Mutating a nanobody against a MarR family regulator

The target was a DNA-binding MarR family transcriptional regulator: MSNLEKLITQKSFSNEYHKGLVSLIFVGNWLTSRHQQFFKNYDITMQQFNILRILRGQHPQAASINVLKDRMLDKMSDVSRLVERLRKTDLVERKSSELDRRSVDVRITTKGLELLNRIDEDINQLENTLKGLDEQEAAQLNHLLDKVLDHYS

The starting binder was a nanobody: QVQLQESGGGLVQAGGSLRLSCTTSGFDVSTAPMSWFRQAPGEEREFVGAIDGFFGLKDYADSVKGRFTISRDNAKNTFYLQMNSLKTEDTAVYYCAALAASSRDSSRRTWYWGQGTQVTVSS

In silico complex, binder last:
């Protein structure tokens, strides 16, 4: 019994496609949890990190809440609440847009840019979660994942 | 020494396509945050698109979304902007930028800019 079968408490699957589907879901969730723990060490969430990186990419230009919503990886995120939390810790600044009073302009601060620099120094540690594979095995995984995704095209 | 050089600009008819290249040296292009900006005469520099960091996530200005695509080729140390369905409003000098560390201070990063390449879209 593989470590995976022990972790998901399922001892049999109807076929290899069934096992692969369940395995990908479990491993994907497990990796997401490890990424969230990484960002917790910096007192932000993964969603807050996403906001900061979007703002860095166009710094010093501000972005509206609607622009941030459109660019978020997780489209279900409450961007307004996330921005207010980042503002309270001085990682972003915000003000009402003069062009559209219903819109808020958001800009990353120097403190936010410095936090992203610290994160970037450490973020390659996330590769360690896959270092149970050698390089050939990692390349094979990449090819197989591409093949799965190509099936939808 | 960190260097960026844009190329591939020129004159193109509206509806046409053009690919800009940003050739880089002195840093690892595979994980660096990199952006494209543009500036038309008499206007402020405008964000076009970015590819960010370790995850390689891409973002685009609304004015170019669906028409422009950013990519990078790590083996060639090159960052690209593919521009399709070009409009006269896309006429500008295009700049690439990267957040990179110099050899003098590998723990501190700053934004480096290219010299720009002119794109002119005629009707």
């Amino acid at each position: 019994m593989s470590n995976l079968e022990k972790l998901i408490t399922q001892k049999s699957f109807s076929n290899e496609y069934h096992k692969g589907l369940v395995s990908l879901i479990f491993v994907g969730n497990w990796l997401t949890s490890r990424h969230q723990q990484f960002f917790k060490n910096y007192d932000i969430t993964m969603q807050q990190f996403n906001i900061l990186r979007i703002l860095r990419g166009q710094h010093p230009q501000a972005a509206s809440i609607n622009v941030l919503k459109d660019r978020m990886l997780d489209k279900m995120s409450d961007v307004s609440r996330l921005v207010e939390r980042l503002r309270k810790t001085d990682l972003v600044e915000r003000k009402s847009s003069e062009l559209d009073r219903r819109s808020v302009d958001v800009r990353i601060t120097t403190k936010g840019l410095e936090l992203l620099n610290r994160i970037d120094e450490d973020i390659n540690q996330l590769e360690n979660t896959l270092k149970g594979l050698d390089e050939q095995e990692a390349a094979q995984l990449n090819h197989l994942l591409d093949k799965v995704l190509d099936h939808y095209s | 020494q960190v260097q960026l050089q844009e190329s591939g600009g020129g004159l193109v008819q509206a509806g046409g396509s053009l690919r800009l290249s940003c050739t880089t040296s002195g840093f690892d292009v595979s994980t660096a945050p990199m952006s494209w900006f543009r500036q038309a005469p008499g206007e402020e520099r405008e964000f076009v698109g970015a590819i960010d960091g370790f995850f390689g996530l891409k973002d685009y200005a609304d004015s170019v979304k669906g028409r422009f695509t950013i990519s990078r080729d790590n083996a060639k140390n090159t960052f690209y902007l593919q521009m399709n369905s070009l409009k006269t409003e896309d006429t500008a000098v295009y700049y690439c930028a990267a957040l990179a560390a110099s050899s003098r201070d590998s723990s501190r990063r700053t934004w480096y800019w290219g010299q720009g390449t002119q794109v002119t879209v005629s009707s």

The site was mostly helical. It included the target's basic R53, R56 and R71, the stretch from G57 to Q61, the hydrophobic F49, I123 and L126, and the acidic D120 and E121. Residues are numbered sequentially along each chain, without an antibody numbering scheme. All structures and effects described here were computed, and none was confirmed by experiment.

The first design introduced L57F in the binder's CDR2, where leucine lay against the target's R53 and L73. The mutation was predicted to improve binding and was kept. Phenylalanine still touched R53, and its flat ring may have suited the planar end of arginine better than leucine did.

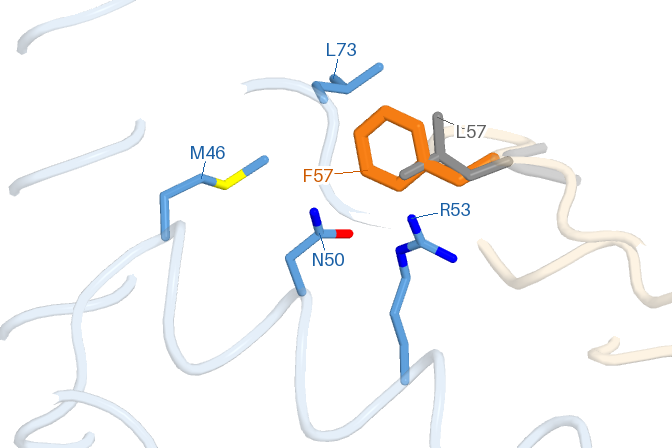
L57F, with the old side chain in gray, the new one in orange, and target residues M46, N50, R53 and L73 in blue. The close-ups each come from a single predicted structure, whose polar contacts are dashed; the text counts only contacts that most of the models share.

L99S/S107Y changed two CDR3 residues: L99 rested on the target's R56, and S107 grazed its E121. The modelled interaction became far weaker, and no reliable binding arrangement emerged. Serine may have left R56 uncovered, although the bulky tyrosine could also have contributed.

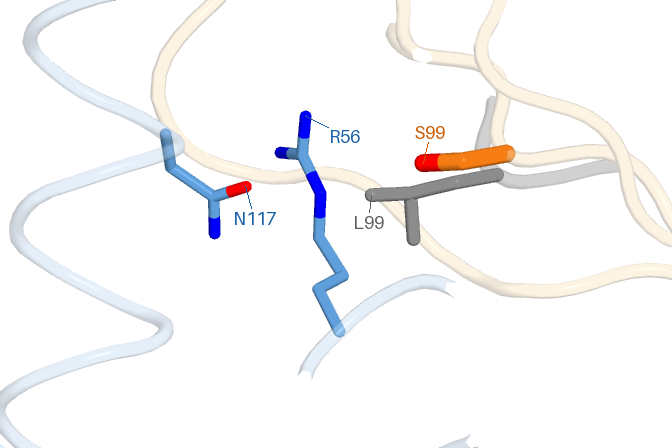
L99S overlaid on the earlier pose, near target R56 and N117.

P33L/D59T replaced a CDR1 proline touching the target's R56 and a CDR2 aspartate that formed a salt bridge with its R53 and touched R71. The predicted effect was strongly negative. The binder could not be placed with confidence, perhaps through loss of the charge pair, a reshaped CDR1, or both.

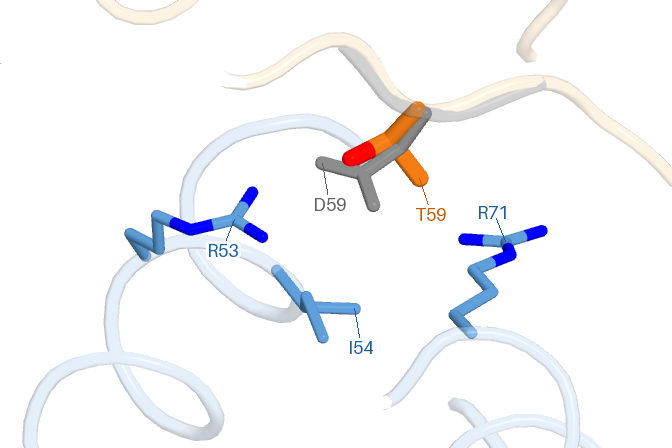
D59T overlaid on the earlier pose, near target R53, I54 and R71.

D52I replaced another CDR2 aspartate, which lay against the target's R53 and formed a salt bridge with R56. It was predicted to impair binding severely, leaving the complex ill defined. A hydrocarbon side chain probably could not compensate for the charge of these arginines.

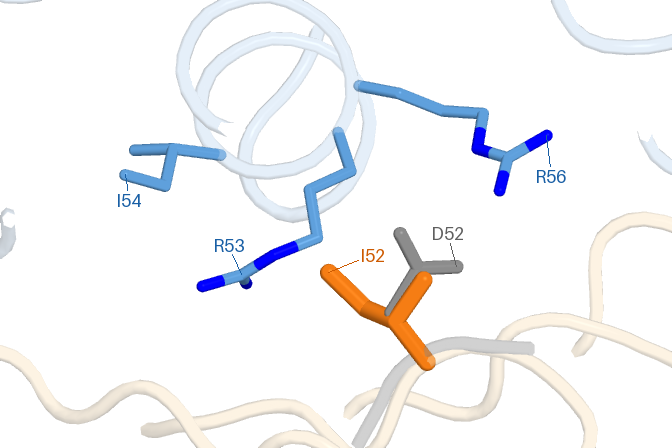
D52I overlaid on the earlier pose, near target R53, I54 and R56.

A50G removed the CDR2 methyl group that sat against the target's G57. The modelled interaction grew weaker. Glycine made no consistent contact, although the binder's F55 picked up the target's L126. Losing the methyl probably left a small gap or loosened the backbone.

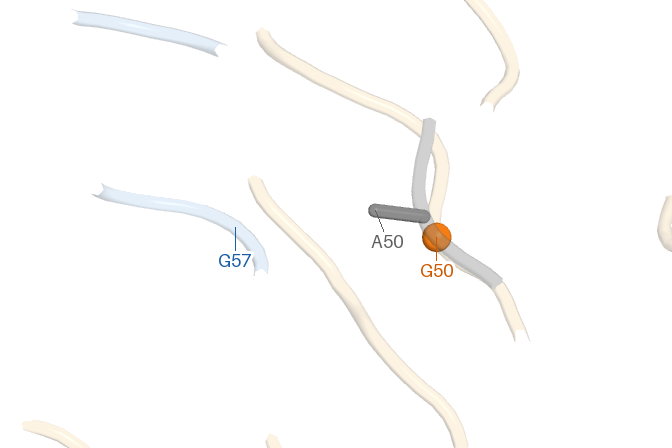
A50G beside target G57.

P33K put lysine in place of the proline touching the target's R56. Predicted binding diminished sharply, with no dependable placement of the nanobody. A long, positive side chain seemed a poor match for this arginine-rich surface.

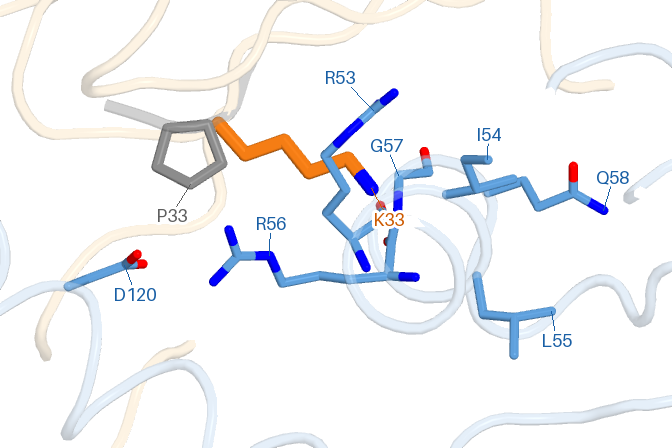
P33K overlaid on the earlier pose, with target residues including R53, R56 and G57.

F55H/F57Q altered two CDR2 rings, the first touching the target's F49 and I123 and the second its R53. The predicted effect was large and negative, and the binding geometry became uncertain. The more polar residues probably gave up useful packing, but their separate roles were unresolved.

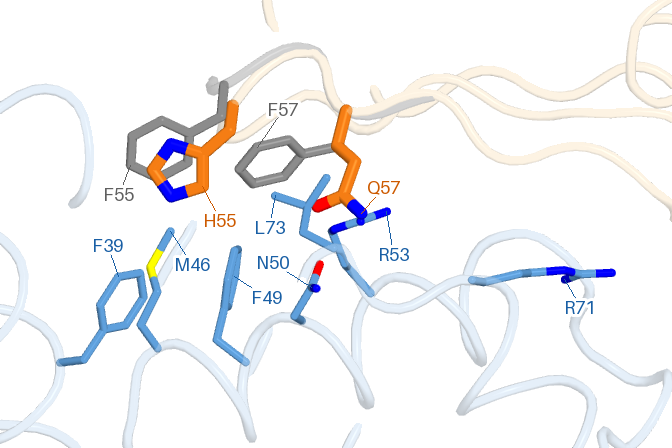
F55H/F57Q overlaid on the earlier pose, with target residues including F49, R53 and L73.

S107H enlarged the CDR3 serine that only brushed the target's E121. Predicted binding was essentially unchanged, so L57F alone remained the best design so far. Histidine formed a hydrogen bond to E121, and the binder's F55 gained contact with the target's L126. A bond at the interface edge may merely have replaced one to water.

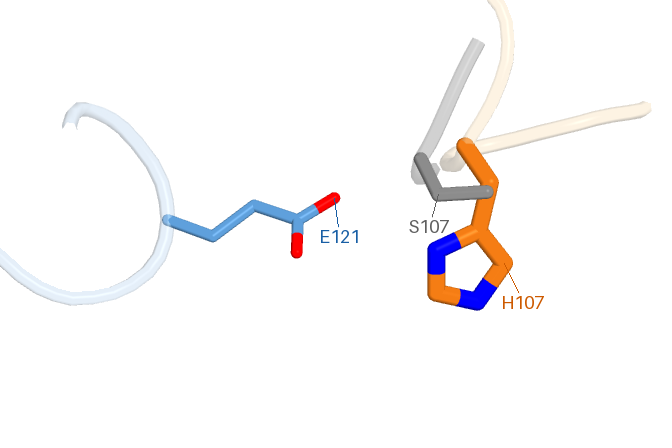
S107H beside target E121.

A50T/F57V placed branched side chains where alanine had met the target's G57 and phenylalanine its R53. The pair was predicted to impair binding greatly, and yielded no trustworthy pose. Threonine may have crowded G57, or valine may have been too short to cover R53.

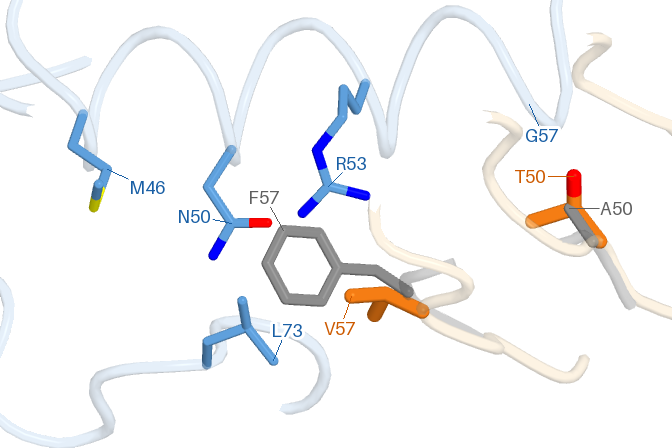
A50T/F57V with target residues including R53, G57 and L73.

F54L/D59P changed the CDR2 ring lying across the target's I123, N124, L126 and E127, along with the aspartate paired with its R53. The modelled interaction became much weaker. Leucine retained only I123, and proline only R71. Nearby, the binder's D52 paired with R53 but approached the target's like-charged D120, while binder F57 reached target I54 and binder A50 left target G57. Both the lost ring and the lost charge were plausible causes.

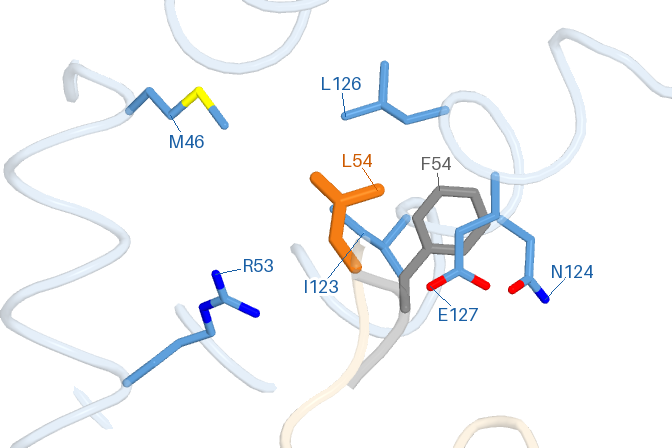
F54L with target residues including I123, N124, L126 and E127.

L99W/W111R changed the CDR3 leucine resting on the target's R56 and a tryptophan that scarcely reached the same arginine. The pair was predicted to boost binding and joined L57F in the best design so far. W99 lay against the target's R56, H59 and L113 and formed a hydrogen bond to the R56 backbone. R111 bonded to the backbone of the target's G57 and H59, while the binder's R109 lost its hydrogen bond to target N117. Broader packing and the backbone bonds probably outweighed that loss, though neither mutation could be credited alone.

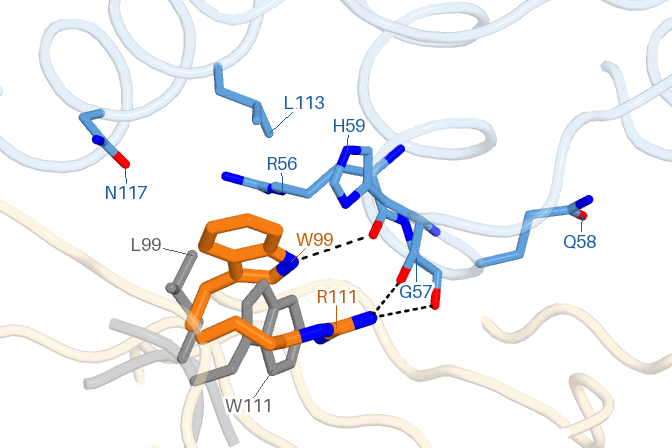
L99W/W111R with target residues including R56, G57, H59 and L113.

On this new background, A50R replaced the small alanine facing the target's G57. The predicted effect was strongly negative. Arginine touched the target's I54 and G57, but the salt bridge to target R53 shifted from the binder's D59 to D52, and binder F55 lost target F39. Extra bulk and positive charge apparently disturbed the neighboring contacts.

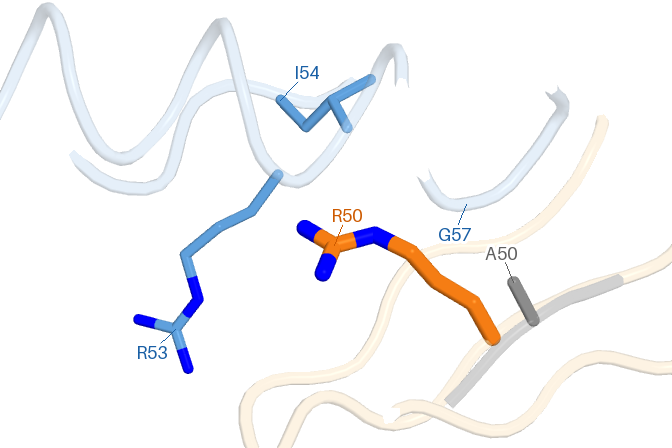
A50R with target R53, I54 and G57.

P33R exchanged the proline against the target's R56 for arginine. The modelled interaction weakened greatly, and no convincing complex formed. As with lysine, charge repulsion was possible, but crowding or loss of proline's rigidity could also have accounted for all the replacements tried there, including leucine.

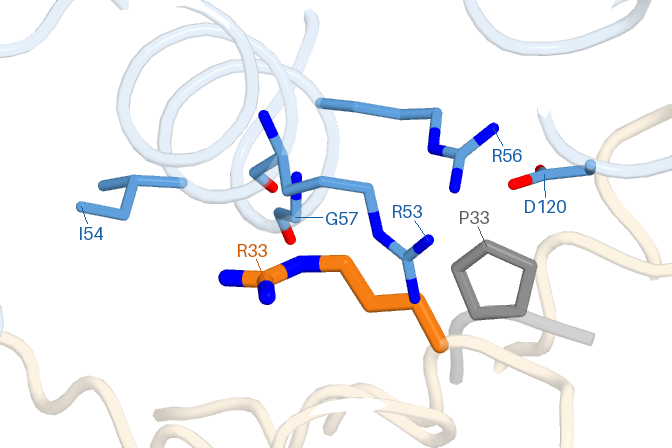
P33R overlaid on the earlier pose, with target residues including R53, R56 and D120.

W99I/S106K replaced the tryptophan spanning the target's R56, H59 and L113, and a CDR3 serine that skimmed its E121. It was predicted to diminish binding. Isoleucine touched only R56, without the backbone bond, and lysine found no stable partner. The binder's R109 lost its salt bridge to target D120, although its Y60 gained a backbone hydrogen bond to target R71. Reduced coverage at position 99 was a likely cause, but lysine may have shared the responsibility.

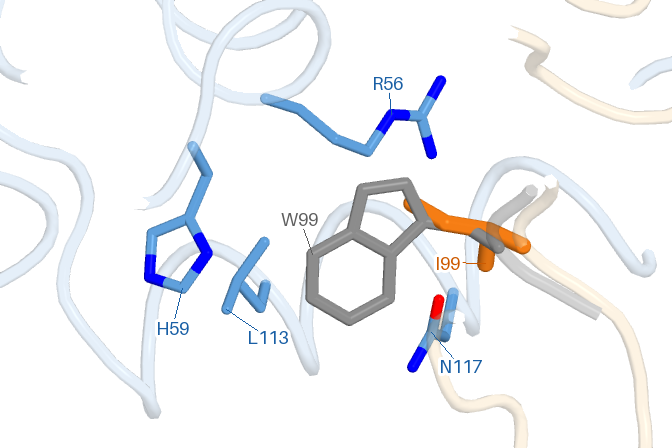
W99I with target R56, H59, L113 and N117.

F55Y/S106D added a hydroxyl to the ring contacting the target's H35, F39, F49, I123 and L126, and replaced the serine grazing E121. The predicted effect was roughly neutral, and the pair was not kept. Tyrosine formed a hydrogen bond to H35 and reached the target's M46, but gave up F39 and L126. Aspartate hardly touched E121, and the binder's R109 gained a backbone hydrogen bond to target N117. The gains and losses may have cancelled.

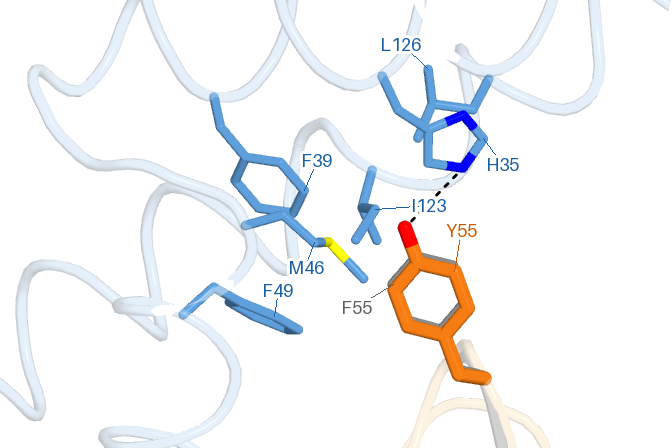
F55Y with target H35, F39, M46, F49, I123 and L126.

R111T removed the arginine bonded to the backbone of the target's G57 and H59. The modelled interaction got weaker. Threonine made no lasting contact, the binder's W99 lost both H59 and its bond to target R56, and binder R109 no longer lay against target D120. Arginine thus seemed to support its neighbors as well as make its own bonds.

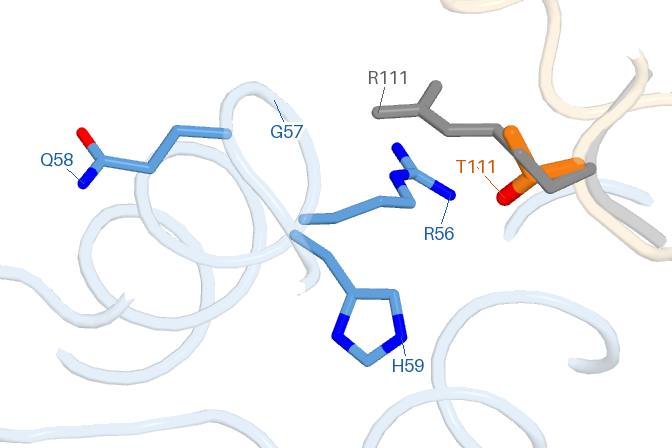
R111T with target R56, G57, Q58 and H59.

W99N substituted asparagine for the tryptophan that covered the target's R56, H59 and L113 and bonded to the R56 backbone. It was predicted to impair binding severely, leaving the nanobody without a well-defined position. Asparagine can also donate hydrogen bonds, so the result suggested a need for nonpolar bulk.

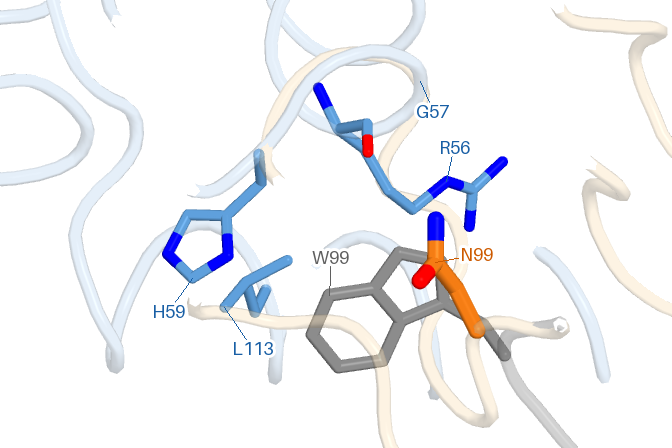
W99N overlaid on the earlier pose, near target R56, G57, H59 and L113.

The best design overall carried L57F/L99W/W111R. It was predicted to bind far better than the starting nanobody, with a confidently modelled interface.

Its sequence was: QVQLQESGGGLVQAGGSLRLSCTTSGFDVSTAPMSWFRQAPGEEREFVGAIDGFFGFKDYADSVKGRFTISRDNAKNTFYLQMNSLKTEDTAVYYCAAWAASSRDSSRRTRYWGQGTQVTVSS

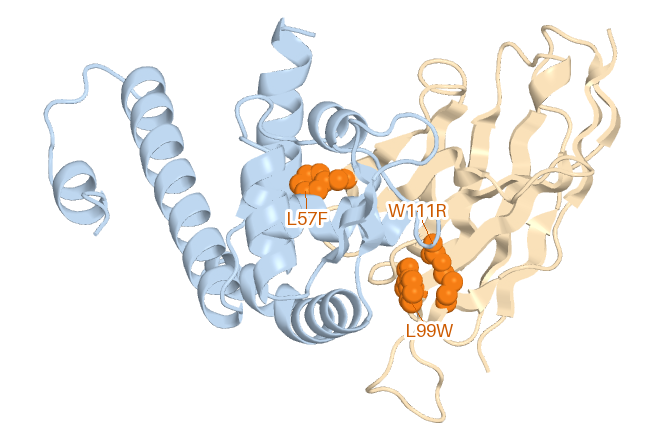
The final complex, with the target in pale blue, the binder in pale orange, and the side chains of L57F/L99W/W111R as orange spheres.

For this target, the predictions favored surrounding R53 and R56 with acidic and aromatic side chains: aspartates at binder positions 52 and 59, phenylalanine at 57 and tryptophan at 99. They also favored arginine at 111 to reach the target backbone, and rings at 54 and 55 over the hydrophobic patch, with tyrosine apparently tolerated at 55. The binder's S35, F37, F47 and R109 contributed contacts but were never varied, while the mutations at 106 and 107 offered no predicted gain. The predictions supported keeping proline at 33 and alanine at 50, and avoiding long positive residues at either position, loss of the paired aspartates, or small polar residues at 99.